The binder covered a strip of the target, a DUF4402 domain-containing protein from Fodinibius, where exposed strands and their flanking loops offered a mixture of hydrophobic side chains, charges and free backbone groups. The starting design, a minibinder of 73 residues, laid its single strand along this strip, with two helices alongside. All structures and binding outcomes here came from computational prediction, and none was measured in an assay.

Target sequence: MTSILNTIKTGSLPFWALLLVLLFPCYSNGQFIDLTLEISPRISAQTEQFLDFGTITTNSGQKTIEFGSPDMGIFSITALENQTLLLQIDMPAELRHNDPSVTDVVPISLFSRYGYSRQNFQESLPLQNEIGNIRVEPNPAPSPWNTLYLFIYGSVNIGNISDGMYSSNISLNVEYI

Starting binder: NEEDEGGRKRSFTFSINPPTSPEAAAEMLEAELAEVEAALDSEDPLDRAWAREMRRELLERLREVRREIAEQQ

Folding the sequences together gives this model.
């Protein structure tokens, strides 16, 4: 029985068999979606360490979380290297009781600093008036994203109020400029 | 007229005071995980690579917290 290899030239390796092997990858590639995507300048952020005043006890007076405290807020912002960000922080004026039927509030006064290293937080700079233009430093790793840190600290004033848990939110607005 | 949904301008909300229980901590980690998992479908391959690494870290933290919850029962 002659194989299909004899259909072209007797005694030769069939030239068309080599072409069939080459064609298989081409057929597979016909279904590819173009995966070339526009690089998104997505900004992300996460809590690295919560700002923690703990449970509020009536008539405790001023309670301060100092810069560098293990209870200070630490937040990270990840964005495209070598870009400049406009950062704006909306600080709350008060903490509210977690029980909505309790109308007592705790006045709060917060400060912010920014830096490029969590470990070297002492090298951070004040974010004056909670707004500033901050450059994302070049990333020495092969990633085009790099991180900057916000450090939040300050004081609460605890007067004649119900005991319990009081909370609020910090809003961070970030954009490329 | 740049598009805000493209990630060029974003707003984030950070809570003052941490969760006081392992159940609350798990809930917060699950919320962070959902944000990271949305980035797994990003059109940007570098954003997807970041998301995969962050997802791994968050799942490990979540397993530890869930172990604490199970031990309390």

Each trial altered the binder and was compared with the parent sequence, meaning the best design up to that point.

The first trial was F12M/P45V. On the binder's strand, F12 packed against target I43, S44, A45, L172 and V174, while P45 in the second helix had no lasting contact. The prediction flagged a possible affinity loss. The variant could not be placed reliably and was dropped. Flexible methionine may have filled the hydrophobic site less well than a flat ring, although P45V could also have contributed.

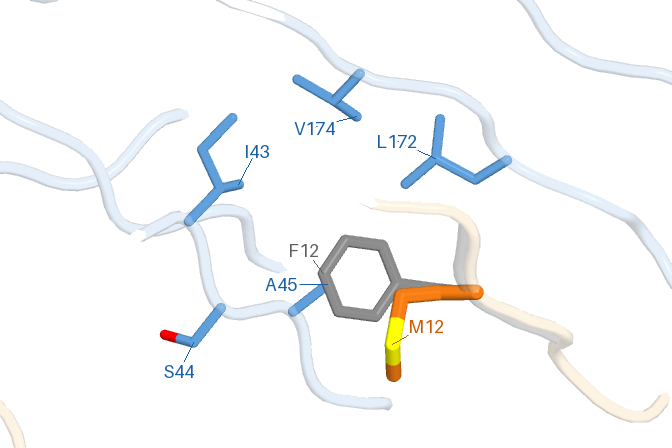
F12M beside target I43, A45, L172 and V174, with the old side chain gray, the new one orange and target residues blue. Throughout, dashed lines are the polar contacts of just the one model drawn; the description keeps to bonds found in a majority of the models.

K9T replaced a strand lysine that formed a salt bridge with target E175. The predicted grip neither tightened nor loosened. Threonine hydrogen-bonded to E175 instead, and the pose shifted, with binder R8 leaving target Y176 and binder W50 gaining a hydrogen bond to target S44. The salt bridge seemed replaceable, but the parent sequence stayed.

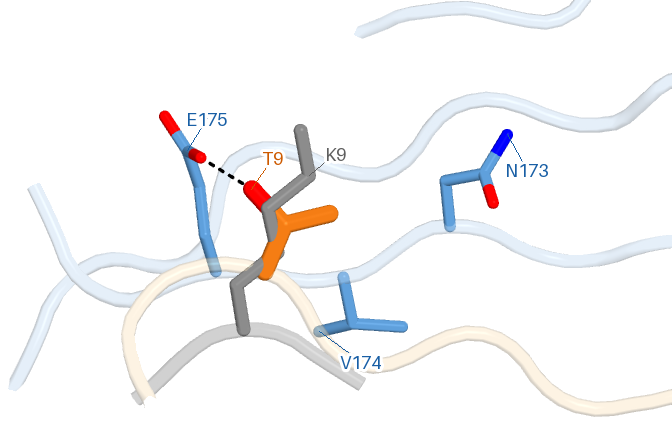
K9T with target N173, V174 and E175.

E43L changed a binder loop residue that had no regular partner on the target. The variant performed on par with the parent sequence in the prediction and was not kept. Leucine found no partner either, so its hydrophobic surface presumably had nothing to bury against.

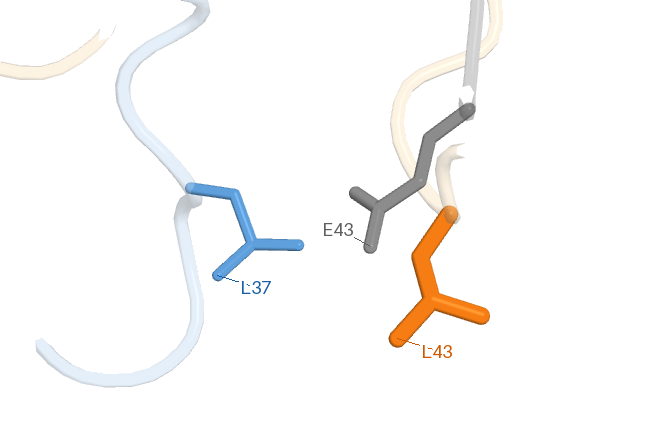
E43L with target L37.

Next came I16L/A39F. Just past the binder's strand, I16 packed against target L51, F53, P92, L95, S168 and I170, while A39 in the first helix made no stable contact. Predicted binding improved, and this became the parent sequence. L16 touched fewer residues but added a backbone hydrogen bond to target L51, as its neighbour N17 lost one. F39 lay against target R42, where an aromatic ring could suit the flat, charged end of arginine. Either change might have supplied the gain.

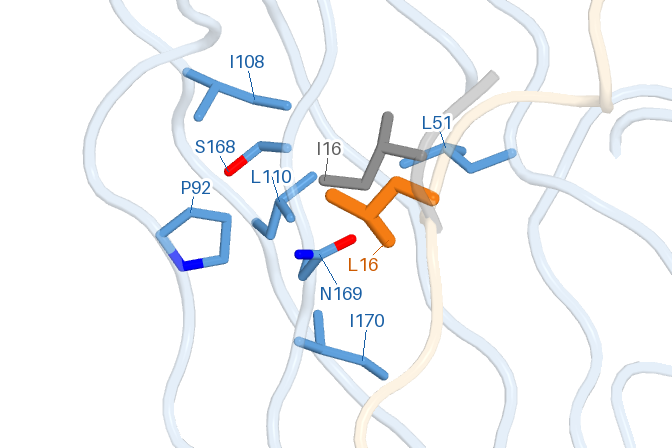
I16L among target L51, P92, S168 and I170.

R8Q altered the loop before the binder's strand, where R8 packed on target Y176 and shared a backbone hydrogen bond with it. Binding-wise, the variant was predicted to be impaired. It yielded no trustworthy pose and was discarded. Glutamine may have offered the tyrosine less packing surface than arginine's long stem did.

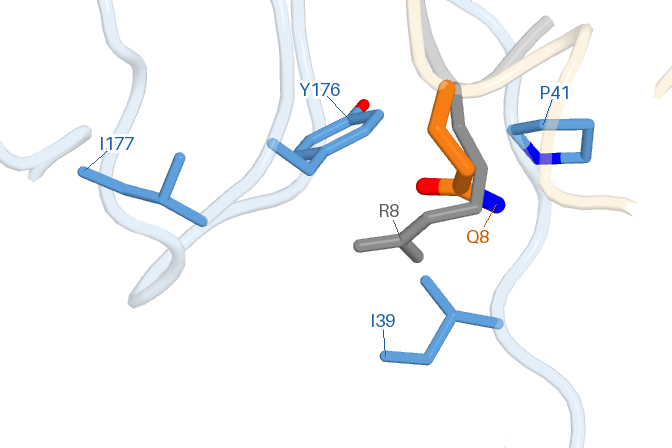
R8Q near target P41 and Y176.

G6W/R8L changed the same arginine along with a loop glycine that only grazed target S40 and R42. The target was expected to be held about equally tightly, so neither change was adopted. L8 kept both interactions with Y176 and packed on target P41, while W6 merely brushed P41. Together with R8Q, this suggested that nonpolar surface mattered more than charge at position 8, unless tryptophan was compensating.

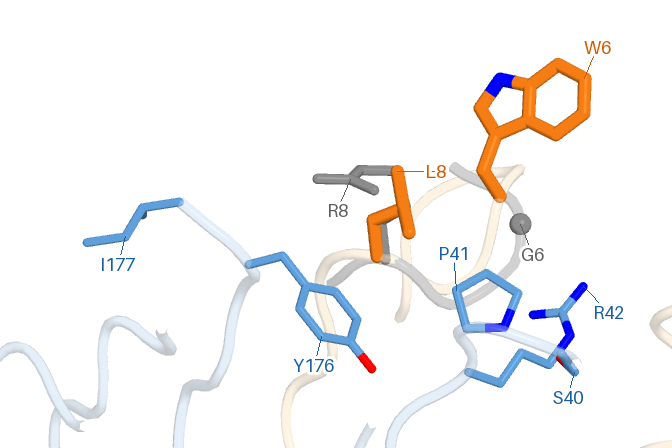
G6W and R8L with target S40, P41, R42 and Y176.

In L16E/E32I, the binder gave up the leucine nestled against target L51, P92, S168 and I170, and a first-helix glutamate hydrogen-bonded to target Q46. The flag was for a large predicted affinity loss, and the pair was rejected. No dependable pose emerged. Burying a carboxylate among hydrophobic residues is costly because it must shed water, making L16E the likelier cause, though it was not tested alone.

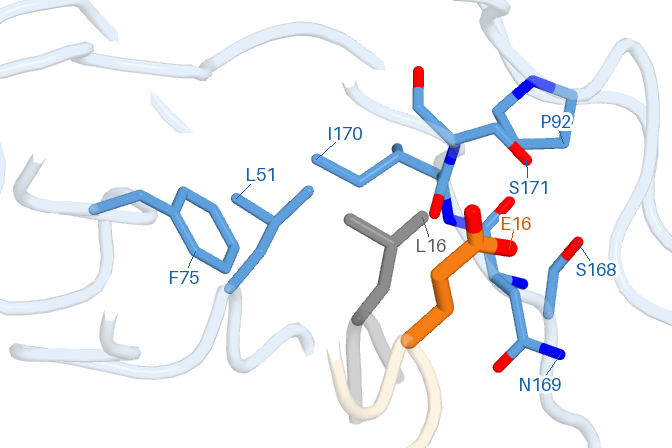
L16E laid onto the earlier design's pose, with target L51, P92, S168 and I170.

E32Q/M54Q changed two helix residues that met target Q46, E32 by a hydrogen bond and M54 by packing. The modelled grip stayed about the same, as did the parent sequence. Q32 held no consistent contact and Q54 only skimmed target S44. Both interactions with Q46 appeared dispensable, which also pointed toward L16E in the previous trial.

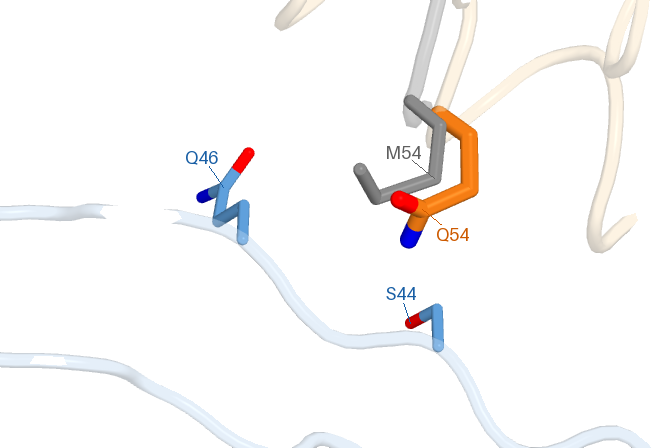
M54Q with target S44 and Q46.

F12M/P19I paired methionine at the hydrophobic strand position with the replacement of a loop proline resting on target F50. The variant was predicted to perform far worse than the parent sequence. Its placement was uncertain, and it was set aside. F12M had now appeared in two weaker variants, though losing proline's rigidity and packing may have added to the damage.

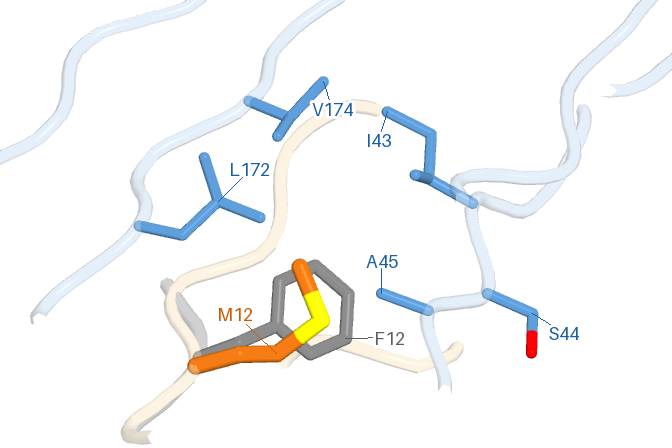
F12M with target I43, S44, A45, L172 and V174.

F12S/F14R replaced both aromatic residues of the binder's strand, F12 in its site between target I43 and L172, and F14 against target A45, Q46, F75, I170 and L172. Computed binding was severely impaired, with no credible pose, and the variant was dropped. Serine probably left a cavity, while arginine brought charge into a largely nonpolar site.

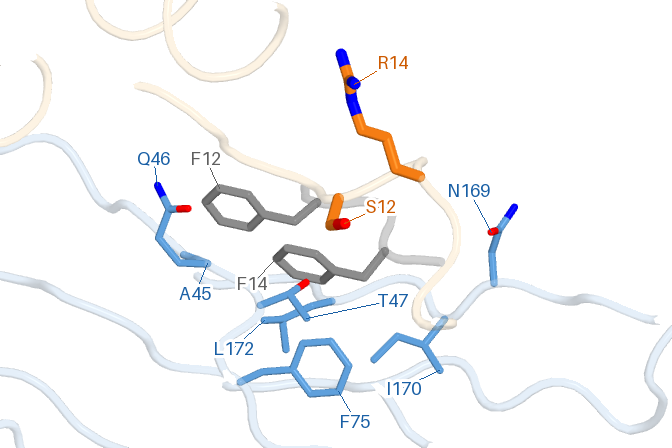
F12S and F14R laid onto the earlier design's pose, with target A45, F75, I170 and L172.

R10F/F12L changed F12 together with strand residue R10, which packed on target I43 and hydrogen-bonded to the backbones of I43 and V174. Binding-wise, the prediction was poorer, and the parent sequence remained. No pose could be trusted. Phenylalanine could not supply arginine's side-chain hydrogen bond, and leucine may have been too small at position 12. Every variant lacking F12 had fared worse, though each carried a second change.

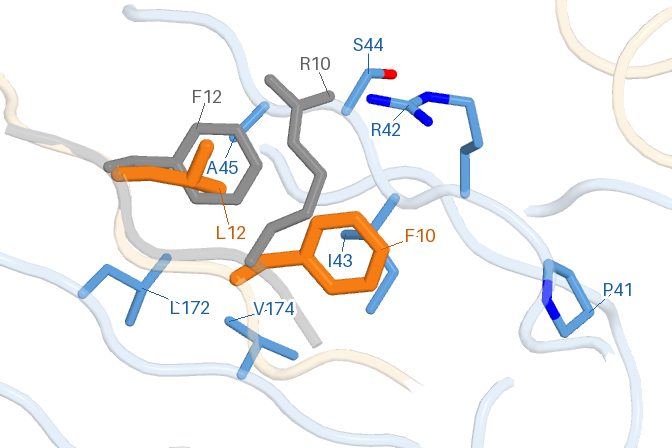
R10F and F12L with target R42, I43, L172 and V174.

D47H replaced a second-helix aspartate that formed a salt bridge with target R42. The target was expected to be held just as tightly, and the change was not kept. Histidine hydrogen-bonded to the backbone of target S40 and packed on S40 and W145, perhaps offsetting the lost charge pair and binder W50's lost packing on R42.

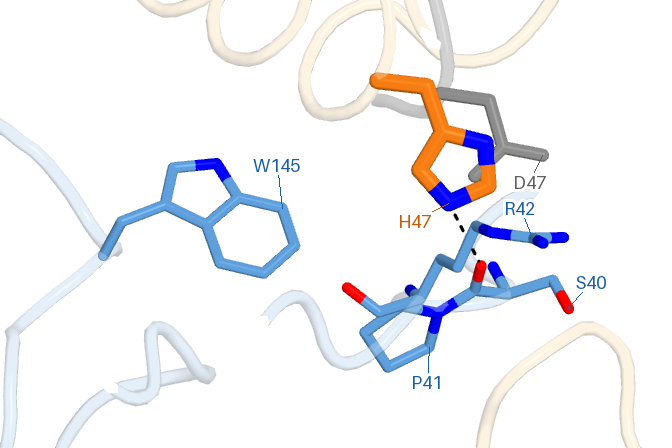
D47H with target S40, R42 and W145.

Farther along that helix, R61W replaced an arginine salt-bridged to target E48. The prediction raised a flag for affinity loss, and the variant was rejected without a reliable pose. Tryptophan could not pair with the glutamate's charge, and its rigid bulk may have fitted poorly there.

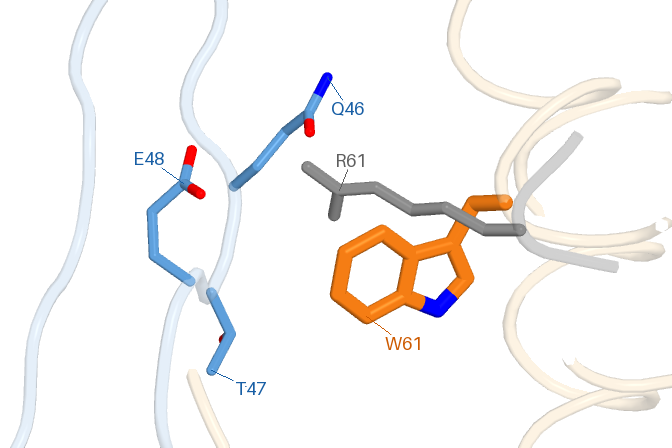
R61W with target Q46, T47 and E48.

S15N changed a strand serine in only glancing contact with target F50, S168 and N169. The predicted grip was no tighter or looser, leaving the parent sequence in place. Asparagine made the same faint contacts, as might be expected of one small polar residue replacing another at a lightly engaged position.

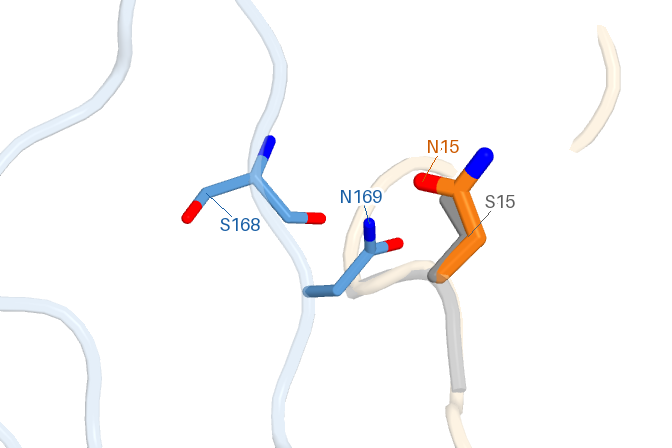
S15N with target S168 and N169.

N17R replaced a loop asparagine that packed on target S167 and hydrogen-bonded to the backbones of target Y166 and S168. In the prediction, the variant outperformed the parent sequence and took its place. Arginine gave up those hydrogen bonds and packed against target M165 and S167, while binder L16 lost contact with target P92. The longer side chain may have covered this surface better, but the contacts did not fully explain the gain.

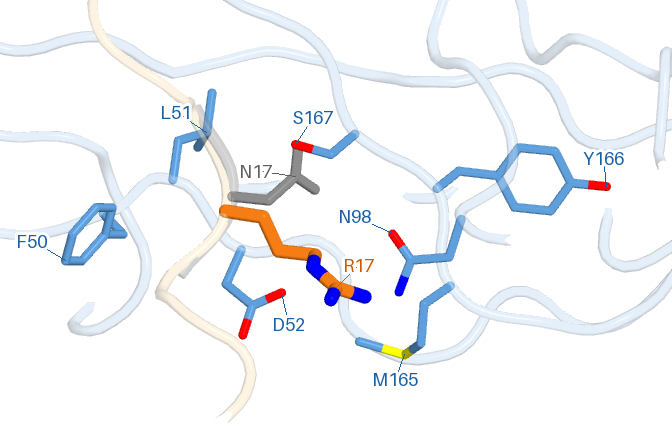
N17R with target M165, Y166 and S167.

T20D/A49S changed a loop threonine and a second-helix alanine, neither in sustained contact with the target. Predicted binding was greatly improved, and both changes were carried forward. D20 still had no partner, but S49 hydrogen-bonded to target W145. Binder L46 gained packing on target L80 and W145, and binder W50 on target S44, while binder E3, G7 and R8 each lost a contact. Serine's small hydroxyl may have helped seat the helix against W145, although an indirect effect of T20D could not be excluded.

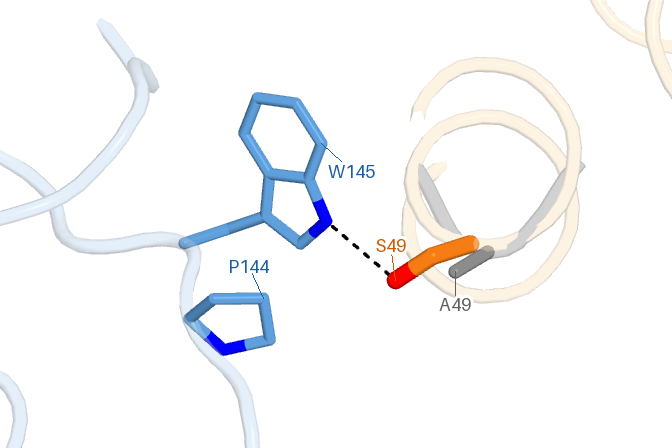
A49S with target P144 and W145, the old binder laid onto the new pose.

M54Q/R61K revisited the second helix. M54 now packed on target S44 and T78, while R61 packed on target Q46, hydrogen-bonded to the T47 backbone and paired with E48. Binding-wise, the variant was computed to be essentially unchanged, and it was not adopted. Q54 hydrogen-bonded to S44, and K61 bonded to Q46 and retained the salt bridge. Set beside R61W, this suggested that a long, positive side chain suited position 61.

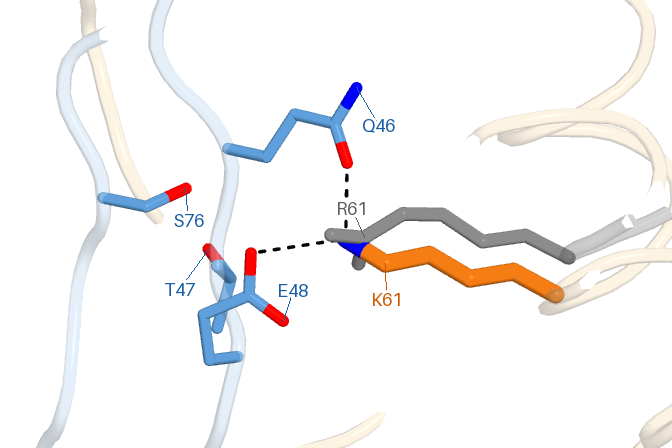
R61K with target Q46, T47, E48 and S76.

S11N/E53G replaced a strand serine hydrogen-bonded to target N173 and a second-helix glutamate that bonded to target S143 and packed on W145. With these changes the target was expected to be held more weakly, so they were discarded. N11 bonded to both target S171 and N173, but G53 made no lasting contact, and binder L46 and M54 lost their packing on target L80 and T78. Glycine, which removes the side chain and tends to destabilize helices, was the more plausible cause, though the two were not separated.

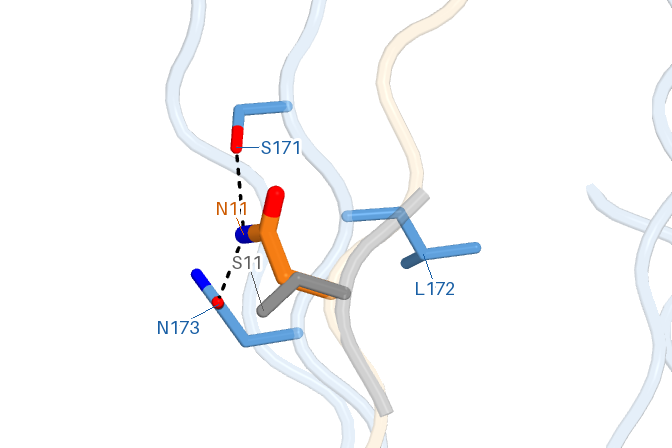
S11N with target S171, L172 and N173.

The best design overall carried I16L, N17R, T20D, A39F and A49S. It had a confidently modelled interface and was predicted to bind far better than the start.

Final binder: NEEDEGGRKRSFTFSLRPPDSPEAAAEMLEAELAEVEAFLDSEDPLDRSWAREMRRELLERLREVRREIAEQQ

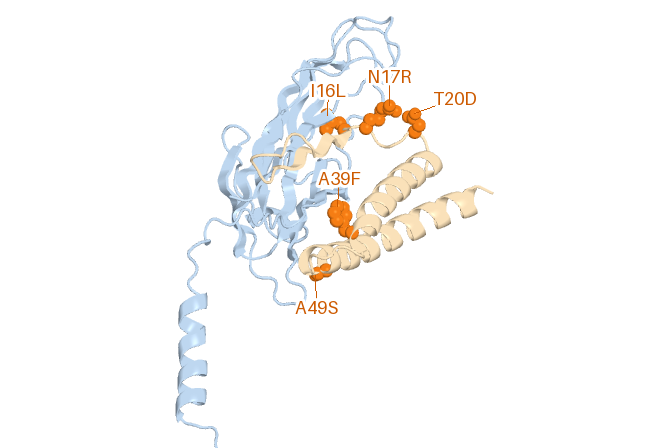
The final complex, with the target pale blue, the binder pale orange and side chains differing from the start as orange spheres.

For this target, the predictions favored a binder strand paired backbone to backbone with target I170, L172 and V174, presenting aromatic rings at positions 12 and 14. Just beyond it, they favored leucine at 16 against target L51, arginine at 17 over target M165 and S167, and retaining the prolines on target F50.

In the helices, the favored design placed an aromatic residue at 39 against target R42 and a positive charge at 61 facing target E48. It surrounded target W145 with hydrophobic L46 and W50, a small hydroxyl at 49 and glutamate at 53. Positions 9, 15, 32, 43, 47 and 54 tolerated substitution. With the caution that most changes came in pairs, the predictions argued against shrinking F12, burying charge at 14 or 16, and placing glutamine at 8, tryptophan at 61 or glycine at 53.